Student: The target is the small subunit of exodeoxyribonuclease 7: MSQEPPARPDPATLSYEQARAELVDVVQRLEQGAATLEDSLALWERGEALAARCQEWLDGARDRLARVSPASGGATEAPAPAERDR

The starting binder is a nanobody: EVQLVESGGGQVETGGSLRLSCQASGSTLIDYSIAWFRQRPGKEREFVATIFTPPGVITYGSSVKGRFTISRDNAKSTVYLQMNSLKPEDTAVYYCYASRDIEESWGQGTQVTVSS

A model of the two together, with the target as the first chain:
């Protein structure tokens, strides 16, 4: 139960760039070693979740690009369609 | 619940090599992230190496990087830790750790002793 999460959001909510940046940081800290087993496991668990998030993003982005390829706009300049569900 | 059994520990001289194995029973390891930790005499367990799954990201503690290699054989439900250029400081009980979602499991540990 994560009643008092640190200032870091749940990895499942991060963008690819956010997850990758934090994963690099977590891995560096894990490589350097933590003072306690508890700290090492916390870093390890965070790294696991961040790595999974990066993979989810890449898989989802690949699928979305395949579905939105040349036939569908929104690639770069589609401001109006993006506002449709407000 | 996955059960883990380490093997391959033993005594070896400085500069020698050992390969540790961590074999799962009751399940495969394909969906688990796997790590090796070690507990040196008088110290807490510390991180050694991991494979994060997915996507298979591998990293090592700085004290073993370049000397140890973690690998996985999913057909045998086994993860290995190849330890080369061993030093007396590598003397420890080595533990395999596996995690998937909220499920986690530790092996019983295998002793590695590196004599000078």

Where do they meet?

Tutor: On a helical surface, where target Leu30, Leu37, Leu41 and Trp44 form a hydrophobic patch bordered by glutamates. The binder's CDRs surround Trp44, while its framework covers the leucines. Numbering runs sequentially along each chain. The structures are modeled, so every effect on binding is a prediction, not a measurement.

Student: Does swapping binder serine 33 to methionine, threonine 50 to tyrosine and proline 54 to lysine strengthen binding?

Tutor: No, predicted binding weakens greatly. Ser33 in CDR1 and Thr50 in CDR2 originally hydrogen-bond to target Glu48 and Trp44, respectively. Larger side chains may crowd that spot, but the mutant has no reliable pose to inspect.

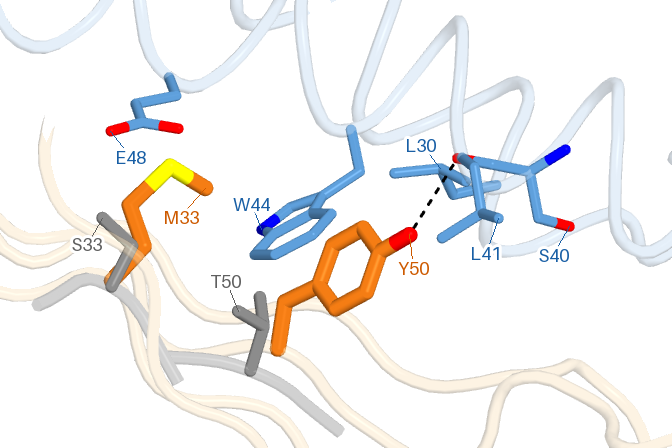
Serine 33 to methionine and threonine 50 to tyrosine near target Trp44 and Glu48, with old side chains gray, new ones orange and target residues blue. These views use one predicted model apiece and draw its polar contacts as dashes; the description keeps to bonds found in a majority of the models.

Student: With serine 33 to aspartate, isoleucine 34 to tryptophan and phenylalanine 52 to leucine, is binding tighter or looser?

Tutor: Far looser, by prediction, with no dependable placement. Aspartate may repel target Glu48, and leucine may fail to replace Phe52's packing against target Trp44, Gly47, Glu48 and Ala51.

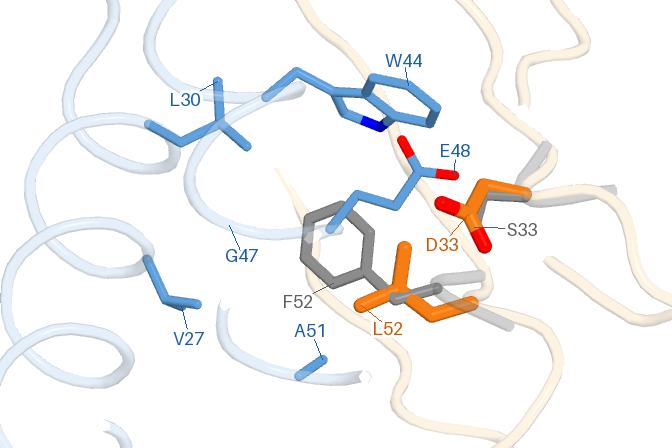
Phenylalanine 52 to leucine and serine 33 to aspartate, overlaid on the earlier pose near target Trp44 and Glu48.

Student: How does affinity change with proline 55 to phenylalanine and tyrosine 97 to isoleucine?

Tutor: Predicted affinity holds steady. Position 55 trades target Ala51 and Gln55 for Cys54 and Leu58, while position 97 in CDR3 keeps target Trp44 but loses Leu41. Gains may offset losses, and the starting design remains the baseline.

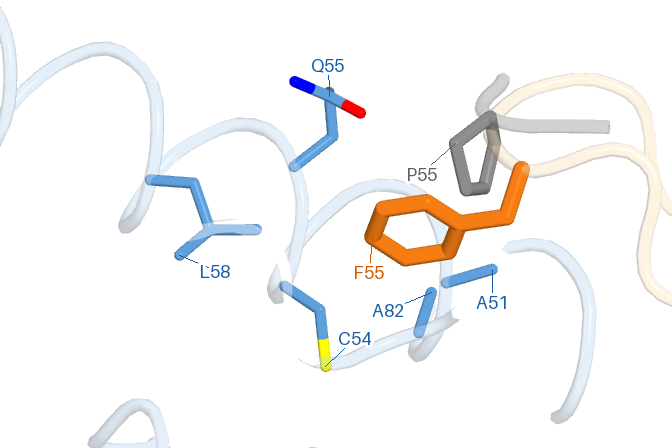
Proline 55 to phenylalanine near target Cys54 and Leu58.

Student: Do alanine 35 to tyrosine and phenylalanine 52 to leucine bring stronger binding?

Tutor: No, modeled binding is much weaker, and the pose is uncertain. Ala35 sits against target Trp44, where tyrosine may not fit, though losing the Phe52 ring could also be responsible.

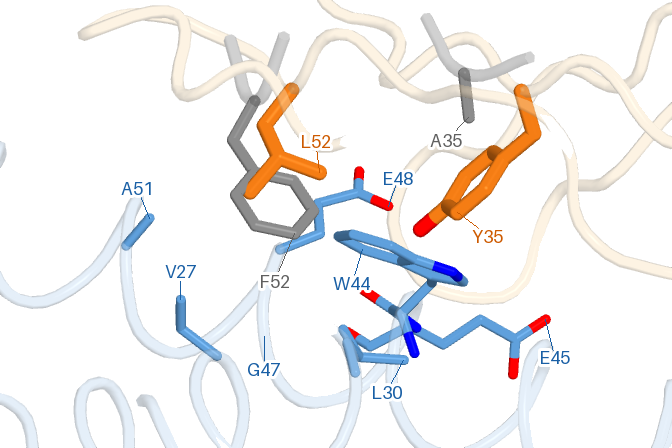
Phenylalanine 52 to leucine and alanine 35 to tyrosine around target Trp44.

Student: Is a mutant with alanine 35 to leucine, valine 57 to leucine and serine 99 to tryptophan tighter or looser?

Tutor: Much looser, the prediction says, and no convincing complex forms. Small Ala35 and Ser99 both touch target Trp44 in the baseline, so enlarging them plausibly takes away room for its ring.

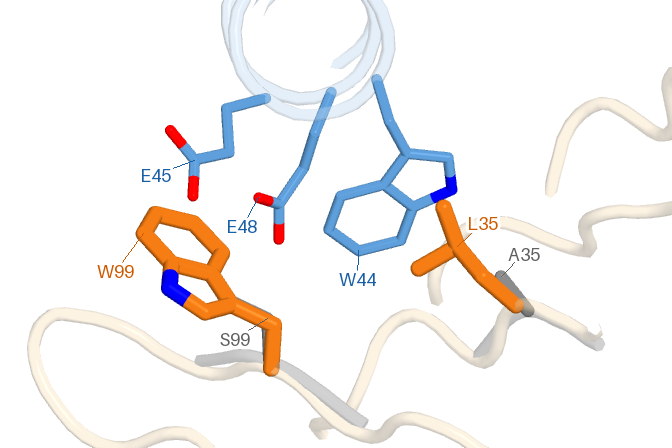
Serine 99 to tryptophan and alanine 35 to leucine, overlaid on the earlier pose beside target Trp44.

Student: Describe the effect of serine 33 to proline, threonine 50 to arginine and threonine 53 to valine.

Tutor: Predicted affinity falls steeply. The hydroxyls that bond to target Glu48 and Trp44 are gone, but without a trustworthy pose, that explanation stays tentative.

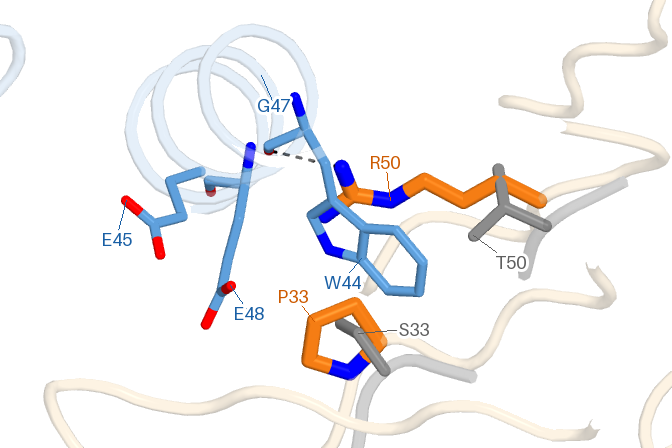
Threonine 50 to arginine and serine 33 to proline near target Trp44 and Glu48.

Student: Does proline 54 to alanine strengthen binding?

Tutor: Yes, stronger binding is predicted. This CDR2 residue moves from target Ala52 and Gln55 to Ala51, which also gains binder Val57 as a partner and loses Pro55. Removing proline's constraint may let the loop settle better. This mutant becomes the baseline.

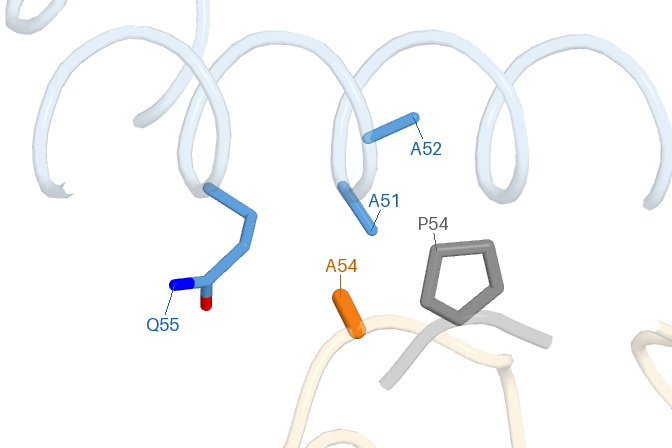
Proline 54 to alanine near target Ala51, Ala52 and Gln55.

Student: Relative to that baseline, do threonine 59 to glycine and serine 99 to glycine tighten or loosen binding?

Tutor: They tighten it in the model, and both carry forward. Position 59 gives up packing on target Val27 and a hydrogen bond to Glu31, and position 99 now only grazes Trp44. However, binder Phe52 reaches target Leu23 and Val27, so trimming may let its ring seat more fully. Neither swap can take sole credit.

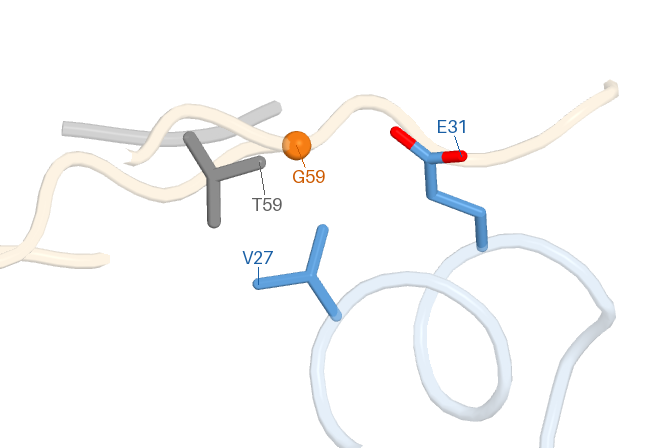
Threonine 59 to glycine near target Val27 and Glu31.

Student: What happens to affinity with phenylalanine 52 to serine and arginine 100 to leucine?

Tutor: Predicted affinity drops sharply. Serine only brushes target Leu23 and Ala51, where the ring spans a broad patch. Arg100 has little contact to lose, so the missing ring is the likelier cause.

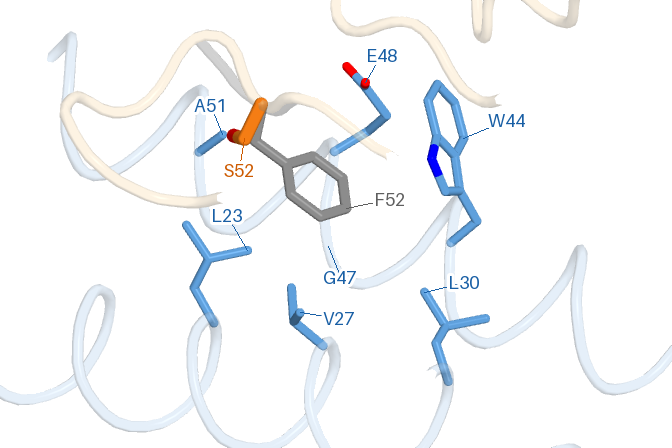
Phenylalanine 52 to serine near target Leu23, Trp44 and Ala51.

Student: Do valine 57 to isoleucine and tyrosine 97 to threonine improve binding?

Tutor: No, computed binding weakens. Ile57 keeps target Leu23 and adds Arg20 and Val27, but Thr97 loses target Leu41. Isoleucine at 97 loses that contact too, without a net penalty, so threonine's polarity or the partner swap may matter.

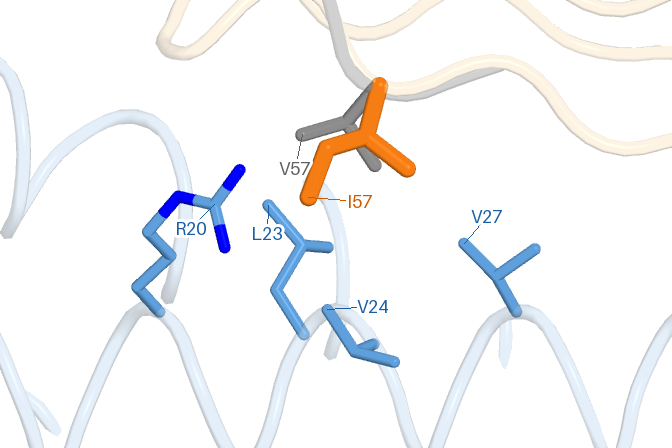
Valine 57 to isoleucine near target Arg20, Leu23 and Val27.

Student: Is phenylalanine 52 to alanine, alone, tighter or looser?

Tutor: Far looser, as modeled. Packing that stretches from target Leu23 and Val27 across to Trp44 shrinks to a faint touch on Ala51. This isolates Phe52's importance, probably as a hydrophobic anchor.

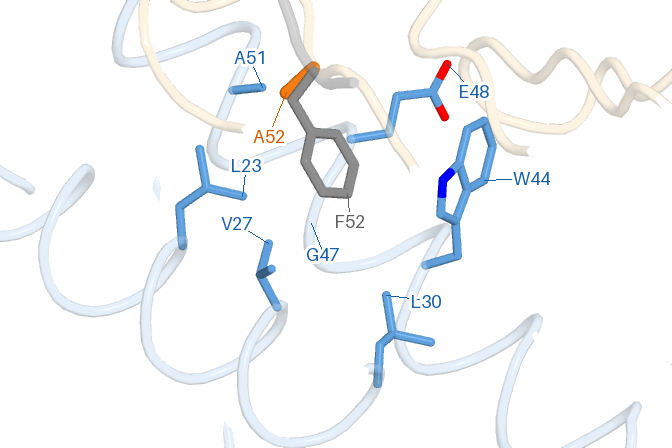
Phenylalanine 52 to alanine near target Val27, Trp44 and Ala51.

Student: Describe the change from proline 55 to threonine.

Tutor: Predicted affinity stays level. Pro55 contacts target Leu58 and makes a backbone hydrogen bond to Arg20, whereas threonine rests against Ala51. The trade seems even, and proline stays.

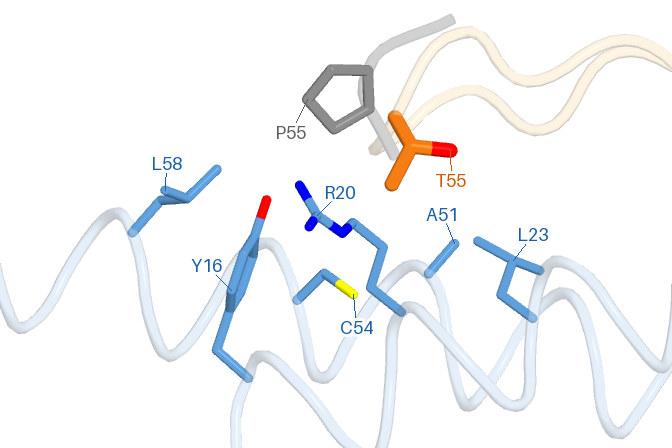
Proline 55 to threonine near target Arg20, Ala51 and Leu58.

Student: Do phenylalanine 52 to valine, glycine 59 to leucine and tyrosine 97 to phenylalanine give stronger binding?

Tutor: No, much weaker binding is expected. The binder shifts, and Val52 retains only target Glu48. Leu59 picks up target Val27, apparently too little to make up for the ring.

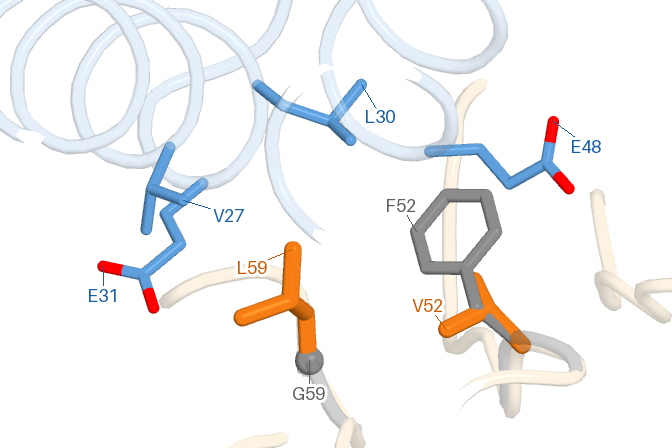
Phenylalanine 52 to valine and glycine 59 to leucine near target Val27 and Glu48, with the old binder overlaid on the new pose.

Student: Tighter or looser with threonine 53 to valine and glycine 99 to tryptophan?

Tutor: Looser, by prediction. Val53 scarcely reaches the target. Trp99 lies against target Trp44 and Glu48, but binder Phe52 loses Leu23 and Val27. Bulk at 99 may push the anchor out of its better seat.

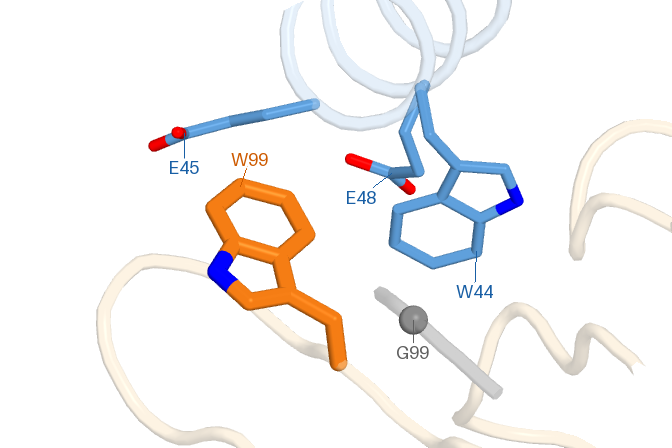
Glycine 99 to tryptophan near target Trp44 and Glu48.

Student: How does affinity respond to tyrosine 97 to phenylalanine alone?

Tutor: Predicted affinity is about the same. Either ring covers target Leu41 and Trp44, suggesting that the hydroxyl adds little here. The baseline keeps tyrosine.

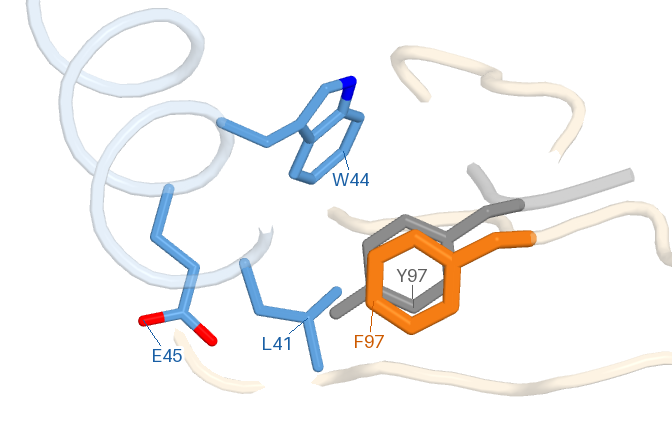
Tyrosine 97 to phenylalanine near target Leu41 and Trp44.

Student: Is binding stronger with threonine 50 to glutamate, isoleucine 58 to valine and tyrosine 97 to asparagine?

Tutor: No, it is predicted to be far weaker, with no credible pose. A charge beside target Trp44 and a polar amide facing Leu41 could both suit the hydrophobic patch poorly.

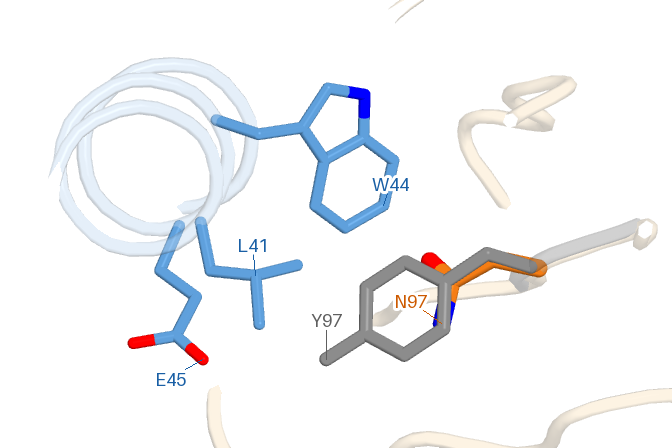
Tyrosine 97 to asparagine, overlaid on the earlier pose near target Leu41 and Trp44.

Student: With isoleucine 34 to threonine, threonine 53 to isoleucine and glutamate 104 to lysine, is the mutant tighter or looser?

Tutor: Tighter in the prediction, so it becomes the baseline. Ile53 packs against target Ala51 and Gln55, which threonine only skims. Lys104 keeps contact with target Glu45 while removing a like-charge pairing. Thr34 remains peripheral, and Phe52 gains target Leu30. Better packing and less repulsion may both contribute.

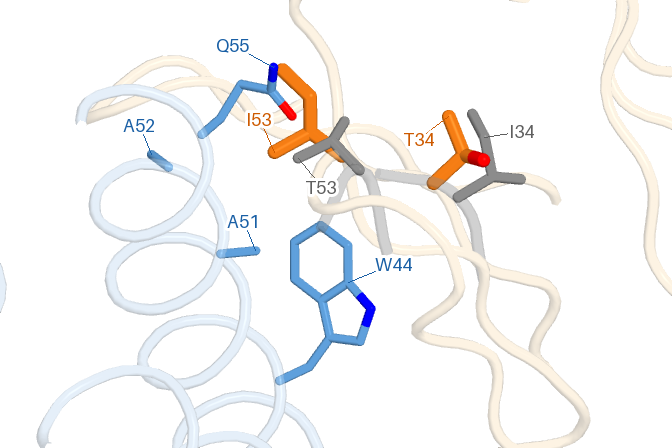
Threonine 53 to isoleucine and isoleucine 34 to threonine near target Trp44, Ala51 and Gln55.

Student: Which design is best overall?

Tutor: The one carrying Thr34, Ile53, Ala54, Gly59, Gly99 and Lys104. It has a confidently modeled interface and is predicted to bind far better than the start: EVQLVESGGGQVETGGSLRLSCQASGSTLIDYSTAWFRQRPGKEREFVATIFIAPGVIGYGSSVKGRFTISRDNAKSTVYLQMNSLKPEDTAVYYCYAGRDIEKSWGQGTQVTVSS

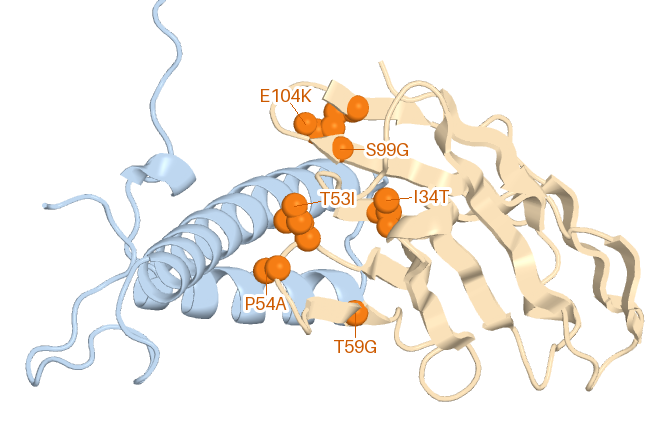
The final complex, with the target pale blue, the binder pale orange and side chains that differ from the start as orange spheres.

Student: What does this target want from a binder?

Tutor: The predictions favor phenylalanine at binder position 52, bridging the target's helices, and an aromatic ring at 97 over target Leu41 and Trp44, although isoleucine is tolerated in one combination. Framework Phe37, Phe47 and Trp106 cover the target's leucines, and Lys65 forms a salt bridge with target Glu31.

Around target Trp44, they favor small residues at 33, 35 and 99, with hydrogen-bonding threonine at 50. Alanine suits 54, and grouped swaps support isoleucine at 53, glycine at 59 and lysine at 104. They argue against shrinking Phe52 and, less directly, against crowding target Trp44, putting small polar residues at 97, or facing the target's glutamates with acidic side chains.